# A nanobody against ribosomal protein L27

A phenylalanine offers its aromatic ring from a strand of our target, with an arginine in the loop just beyond. The target is 60S ribosomal protein L27 from Opisthokonta, and the binder is a nanobody. Everything we conclude about structure and binding comes from computed predictions, with nothing measured.

The target sequence: MFSVVLQGRHAGKKVVVIKQQDEGTKEHGFPYVIAAGIERYPLKVTKSMGAKKLARRSKIKPFIKVINYNHLFPTRYALELEGLKGVVSNDTFKEVSQREEAKKAIKKLFEERYQSGKNRWFFTPLRF

The starting nanobody: EVQLVESGGGLVQAGGSLRLSCVASGIDIEDYALAWYRQPPGNERDWVATIRLERKRYADSVKGRFTVSRDNAKNTLYLQMNSLEPEDTATYYCWDLEDDIWGQGTLVTVSS

Predicted starting complex, target first:
């Protein structure tokens, strides 16, 4: 399910919830989600582009972040991205290398989804 | 084409109440995520409240004092503001966060 971040550093950003933790944890004493979004958006593409140009213009820089559940708001847009399940764990943010591996996986999934032409709303930035 | 038009702003004394309206066209607001933001003079926009269906969220600074609601028959979003403080002075905007459409804003001034 696609959501929008309401306040904080990423306010106005579209995100997908990867993992939800309703009761909090020792590290985060509040209900939270781990969400992925887009830091740098891809360029416009068409089906007529050659593979090299298509790949270059489809590059996406993602972010992942722990977000207070009360600062997210779910939209009417649905998402089924099968590869996102298990991409992160509670330990992902404990190590820089684990966070970078999660980002690489998310980047690949986002770029493949963008190139397929699905979920166009998510890949269009809000003018927040 | 989606359009949002705010109204109901004005001058009010501290402790007073005011109700803002946001009339929508081009969408059926019942299923849309809509928000109120405010921009204090010389500052950036701050989130106030968001509503979709029966789900509402409020910024901590307004919780308990402001209520967001809608009237589906009038296709209108409301913000009821109670116990107003001078720090609530701002231009208030409604935002269709799904279509990324903003209203023009309505000015609220809270005098001491």
């Amino acid at each position: 399910m696609f959501s929008v971040v309401l306040q904080g550093r990423h306010a106005g950003k579209k995100v997908v919830v990867i993992k939800q933790q309703d009761e909090g944890t020792k590290e985060h004493g509040f209900p939270y989600v781990i969400a992925a979004g887009i830091e740098r958006y891809p360029l416009k593409v068409t089906k007529s582009m050659g593979a090299k140009k298509l790949a270059r213009r489809s590059k996406i820089k993602p972010f992942i972040k722990v977000i207070n559940y009360n600062h997210l708001f779910p939209t009417r847009y649905a998402l089924e991205l099968e590869g996102l399940k298990g991409v992160v764990s509670n330990d992902t943010f404990k190590e820089v290398s684990q966070r970078e591996e999660a980002k690489k996986a998310i980047k690949k999934l986002f770029e493949e989804r963008y190139q397929s032409g699905k979920n166009r709303w998510f890949f269009t930035p809000l003018r927040f | 084409e989606v359009q949002l038009v705010e109204s109901g702003g004005g001058l009010v004394q501290a402790g007073g109440s005011l109700r803002l309206s946001c009339v929508a066209s081009g969408i059926d607001i019942e299923d849309y995520a809509l928000a109120w933001y405010r921009q204090p003079p010389g500052n950036e926009r701050d989130w106030v409240a968001t509503i979709r269906l029966e789900r509402k969220r409020y910024a901590d600074s307004v919780k308990g004092r402001f209520t967001v609601s809608r009237d589906n028959a009038k296709n209108t979003l409301y913000l009821q503001m109670n116990s107003l403080e001078p720090e609530d002075t701002a231009t208030y905007y409604c935002w269709d966060l799904e279509d990324d459409i903003w209203g023009q804003g309505t000015l609220v001034t809270v005098s001491s």

Numbering runs sequentially along each chain, without an antibody scheme. Initially, the nanobody's CDR2 gathers around target Phe73, CDR3 reaches Arg76 and the chain's end, and the framework meets Leu6, Gln7 and Phe128. Each candidate carries replacements in the nanobody and faces the incumbent, the best design so far.

## p.Arg55Leu and p.Glu98His

In CDR2, Arg55 rests on target Phe73 and Pro74. In CDR3, Glu98 lies along target Thr75 to Tyr77, forming a salt bridge with Arg76.

The pair is predicted to boost binding and becomes the incumbent. Leu55 keeps its hydrophobic neighbors, which may suit it better. His98 retains backbone hydrogen bonds with target Arg76 and Trp121, while the salt bridge passes to binder Asp31. We cannot separate the replacements' effects.

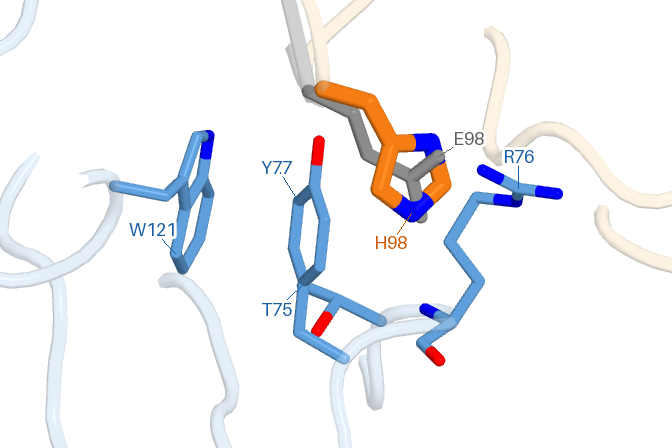
Here is p.Glu98His by target Thr75, Arg76, Tyr77 and Trp121, with the old side chain gray, the new orange and the target blue. The close-ups each come from a single predicted structure, whose polar contacts are dashed; the text goes by what most predictions agree on, which may be fewer bonds.

## p.Tyr32Asp, p.Ile51Lys, p.Leu55Asn and p.Arg57Val

Tyr32 in CDR1 now only grazes target Arg76, as Ile51 does Phe73. Leu55 covers Phe73 and Pro74, and Arg57 hydrogen-bonds to target Tyr69 and Leu72.

This candidate is far less likely to bind, by the model, and has no reliable placement. Valine cannot supply arginine's side-chain hydrogen bonds, one possible cause among several.

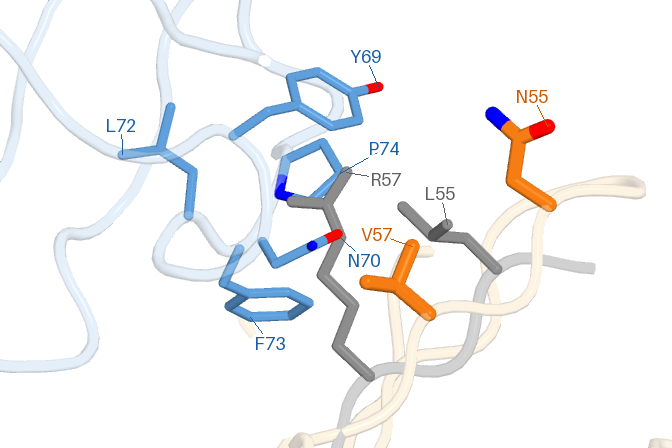
We see p.Arg57Val and p.Leu55Asn near target Tyr69, Leu72 and Phe73.

## p.Thr50Ser and p.Asp100Gln

Thr50 touches target Phe73, while Asp100 meets Leu126 and pairs its charge with Arg127.

Predicted binding hardly moves, so the incumbent stays. Ser50 still reaches Phe73, and Gln100 keeps Leu126 but loses its bonds to Arg127. That salt bridge seems dispensable here.

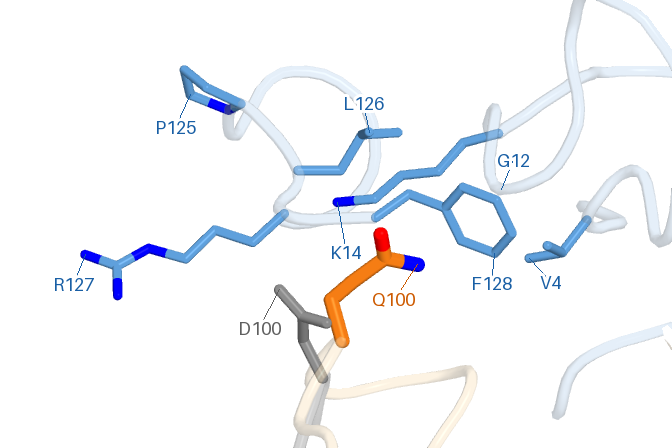
This is p.Asp100Gln near target Leu126 and Arg127.

## p.Tyr32Ile

Tyr32 sits at the interface's edge, brushing target Arg76.

The candidate is predicted to bind better and takes over. Ile32 is just as peripheral. Binder Asp31 trades its Arg76 salt bridge for packing, and Thr50 reaches target Leu6. The contacts offer no clear explanation, though CDR1 may settle differently.

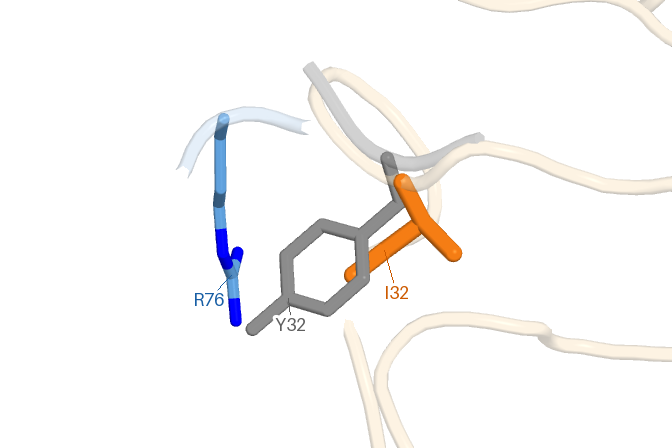
The view shows p.Tyr32Ile beside target Arg76.

## p.Ile32Leu, p.Arg57Lys, p.Leu97Phe and p.His98Glu

Ile32 skims target Arg76, and Arg57 bonds to Tyr69 and Leu72. In CDR3, Leu97 touches only target Val4, and His98 follows Thr75 to Tyr77.

Together these are predicted to boost binding, and all carry forward. Phe97 spans target Val4, Phe73 and Thr75, and Lys57 preserves the hydrogen bonds to the target backbone. Glu98 and Asp99 form salt bridges with Arg76, as Asp100 does with Arg127. Broader packing and matched charges plausibly share the credit.

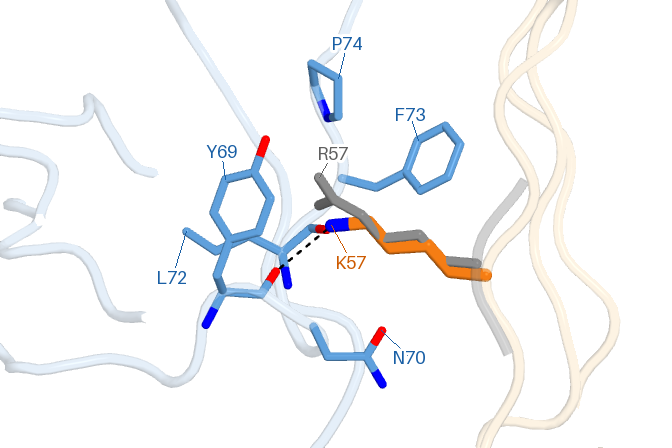
Here p.Arg57Lys appears with target Tyr69, Asn70, Leu72 and Phe73.

## p.Ala33Leu, p.Lys57Met, p.Phe97Glu and p.Asp100Glu

Ala33, Lys57 and Phe97 all meet target Phe73, and Asp100 holds Arg127.

The set is predicted to diminish binding sharply, leaving no trustworthy arrangement. Methionine lacks lysine's hydrogen-bonding group, and glutamate brings charge to a hydrophobic patch. Either could be costly.

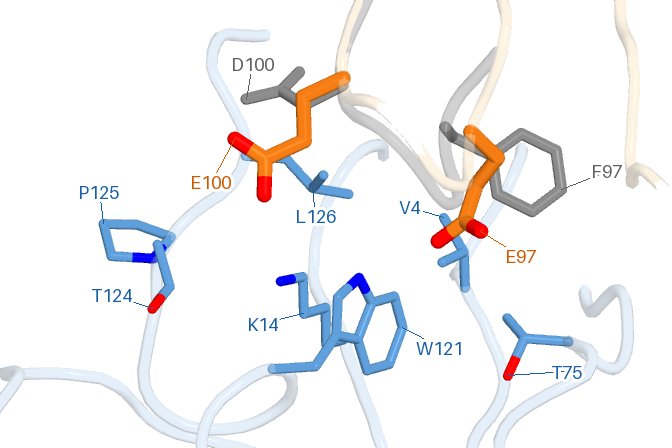
Laid onto the earlier pose, p.Asp100Glu and p.Phe97Glu appear near target Val4, Thr75 and Leu126.

## p.Asp99Asn and p.Asp100Tyr

These CDR3 aspartates pair with target Arg76 and Arg127, respectively.

The model rates this candidate less likely to bind. Asn99 has no stable partner. Tyr100 gains target Gly12 and Lys14 and still packs against Leu126 and Arg127, but both salt bridges disappear. The new contacts apparently cannot compensate.

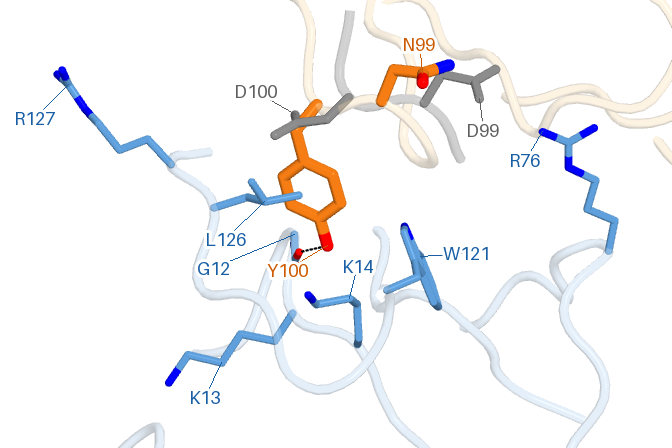
We see p.Asp100Tyr and p.Asp99Asn with target Gly12, Lys14, Arg76 and Arg127.

## p.Tyr58Arg

Tyr58 of CDR2 makes only glancing contact with target Asn70.

The binding prediction is essentially unchanged, and we keep tyrosine. Arg58 is equally marginal, probably too remote for its charge to matter.

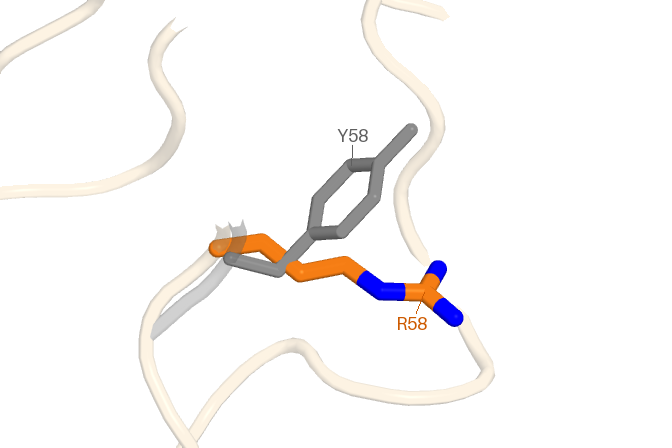
This is p.Tyr58Arg, with no target residue close enough to draw.

## p.Leu32Glu, p.Ala33Gly, p.Lys57Arg and p.Glu98Trp

Leu32 skirts target Arg76, Ala33 and Lys57 touch Phe73, and Glu98 anchors against Arg76.

Here the candidate is predicted to bind much worse, and its position is uncertain. Earlier incumbents carried Arg57, so suspicion falls elsewhere, perhaps on bulky tryptophan or the loss of alanine's methyl group.

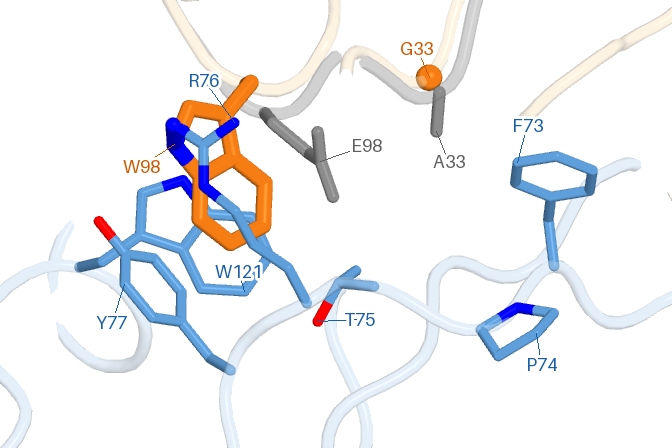
The view shows p.Glu98Trp and p.Ala33Gly near target Phe73, Arg76 and Trp121.

## p.Lys57Phe and p.Phe97Ile

Lys57 bonds to the backbone of target Tyr69 and Leu72, while Phe97 covers Val4, Phe73 and Thr75.

These replacements are predicted to diminish binding greatly, and no dependable complex emerges. Phenylalanine cannot donate lysine's hydrogen bonds, and isoleucine has less reach than the ring it replaces. Both may contribute.

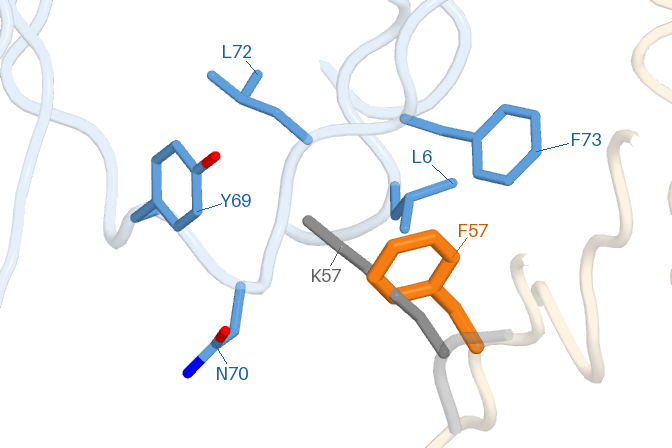
Here is p.Lys57Phe beside target Tyr69, Leu72 and Phe73.

## p.Tyr58Leu

We return to Tyr58, at the fringe of target Asn70.

Modelled binding holds about level, and the incumbent remains. Leu58 makes no lasting contact, suggesting again that this side chain contributes little.

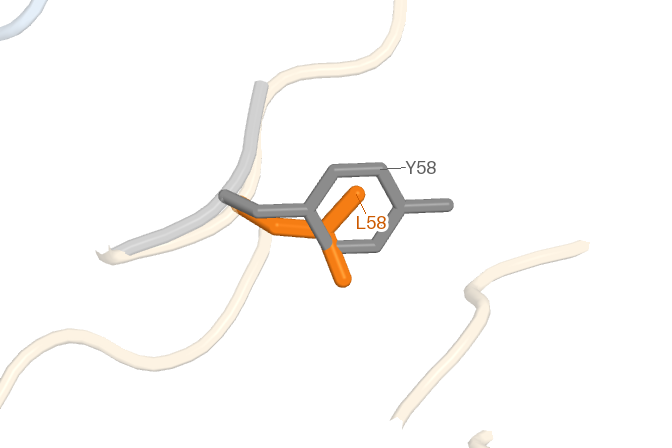
We see p.Tyr58Leu, with no target residue near enough to show.

## p.Leu55Arg and p.Phe97Leu

Leu55 lies on target Phe73 and Pro74, and Phe97 bridges Val4, Phe73 and Thr75.

Restoring these starting residues gives a candidate predicted to bind worse. Arg55 keeps the same partners, but Leu97 retains only Val4. The lost ring is a plausible cause, though position 55 may matter too.

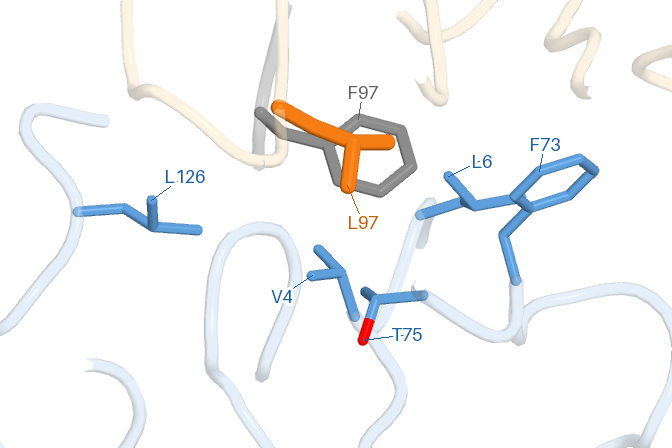
This is p.Phe97Leu among target Val4, Phe73 and Thr75.

## p.Glu54Ser and p.Glu98Asp

Glu54 in CDR2 has no consistent target partner, whereas Glu98 packs along Thr75 to Tyr77 and pairs with Arg76.

By the model, binding becomes less likely. Ser54 stays unengaged. Asp98 maintains backbone hydrogen bonds but loses the salt bridge and Thr75, which binder Phe97 also releases. Since histidine served here without that bridge, aspartate's shorter reach may be the trouble.

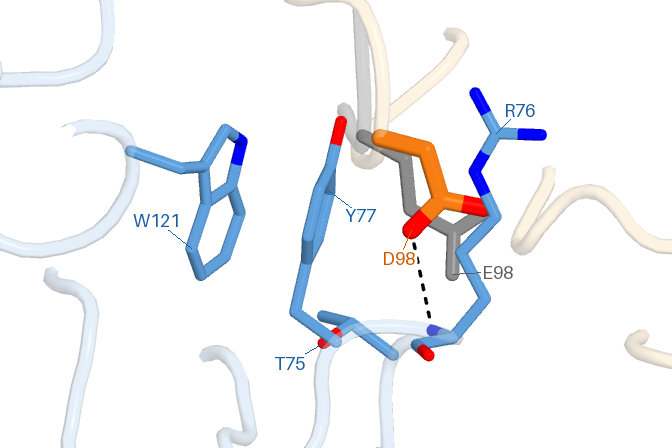
The view shows p.Glu98Asp by target Thr75, Arg76, Tyr77 and Trp121.

## p.Thr50Phe

Thr50 of CDR2 nestles against target Leu6 and Phe73.

This lone replacement is predicted to diminish binding severely, with no convincing fit to the target. Serine was tolerated earlier, so the space probably cannot accommodate a ring.

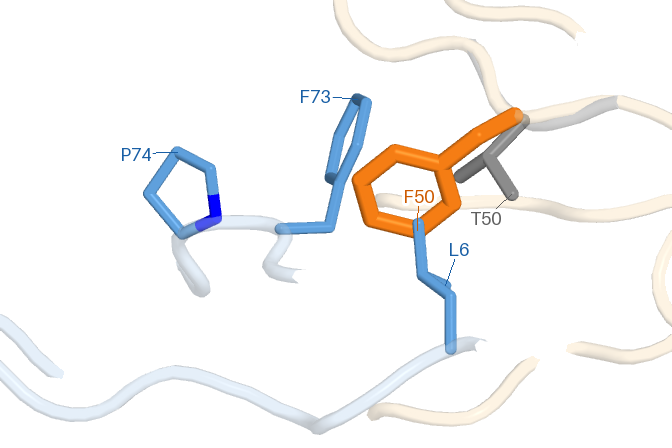
Laid onto the earlier pose, p.Thr50Phe appears with target Leu6, Phe73 and Pro74.

## p.Arg52His and p.Glu98Asp

Arg52 in CDR2 stretches across target Phe73 and Arg76, and Glu98 also engages Arg76.

The candidate is predicted to bind far worse. His52 keeps only Phe73, while Asp98 gives up the salt bridge and its packing on Thr75 and Tyr77. The drop exceeds that of the previous Asp98 candidate, suggesting that arginine's length matters at 52.

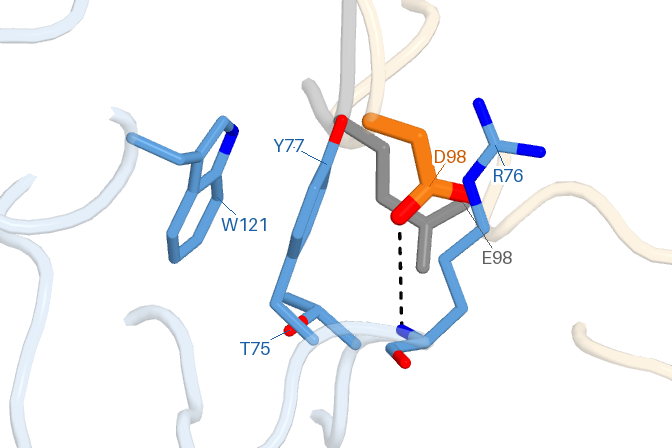
Here p.Glu98Asp is drawn with target Thr75, Arg76, Tyr77 and Trp121.

## p.Arg52Tyr, p.Leu55Phe, p.Tyr58Phe and p.Phe97Asp

Arg52, Leu55 and Phe97 surround target Phe73, while Tyr58 just reaches Asn70.

The model finds this combination much less likely to bind and cannot place it with confidence. Charged aspartate facing hydrophobic residues is one suspect, and crowding by new rings is another.

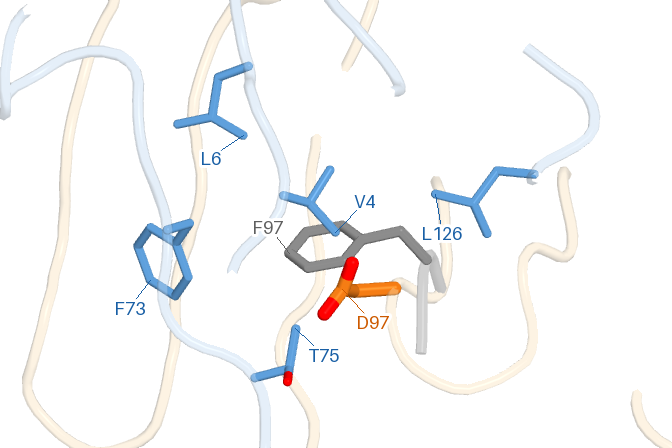
Laid onto the earlier pose, p.Phe97Asp appears near target Val4, Phe73 and Thr75.

## What this target wants

The best design carries p.Tyr32Leu, p.Arg55Leu, p.Arg57Lys and p.Leu97Phe, with Glu98 restored. It is predicted to bind far better than the start, with a confidently modelled interface.

Its sequence: EVQLVESGGGLVQAGGSLRLSCVASGIDIEDLALAWYRQPPGNERDWVATIRLELKKYADSVKGRFTVSRDNAKNTLYLQMNSLEPEDTATYYCWDFEDDIWGQGTLVTVSS

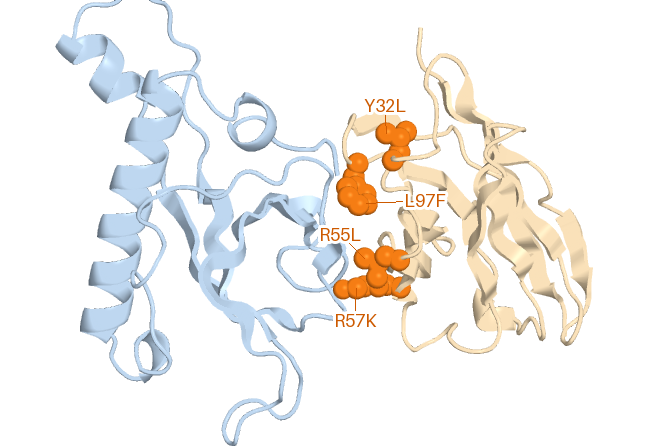
The whole complex shows the target in pale blue, the binder in pale orange and side chains differing from the start as orange spheres.

The predictions favor enclosing target Phe73 with small side chains at binder positions 33 and 50, long Arg52, hydrophobic Leu55 and aromatic Phe97. At 57 they favor lysine or arginine, which can donate hydrogen bonds to the target backbone. They also favor Glu98, Asp99 and Asp100 facing target Arg76 and Arg127, although not every salt bridge appears essential.

Binder Tyr37, Trp47, Trp95 and Trp102 complete the interface around target Leu6 and Phe128, but go untested. At the edge, position 32 prefers an aliphatic residue to tyrosine, and 58 is permissive.

The predictions argue against bulk at 50, shorter side chains at 52 or 98, loss of the donor at 57, and charge at 97. Only the warning at 50 rests on an isolated replacement, so the others remain inferences from combinations.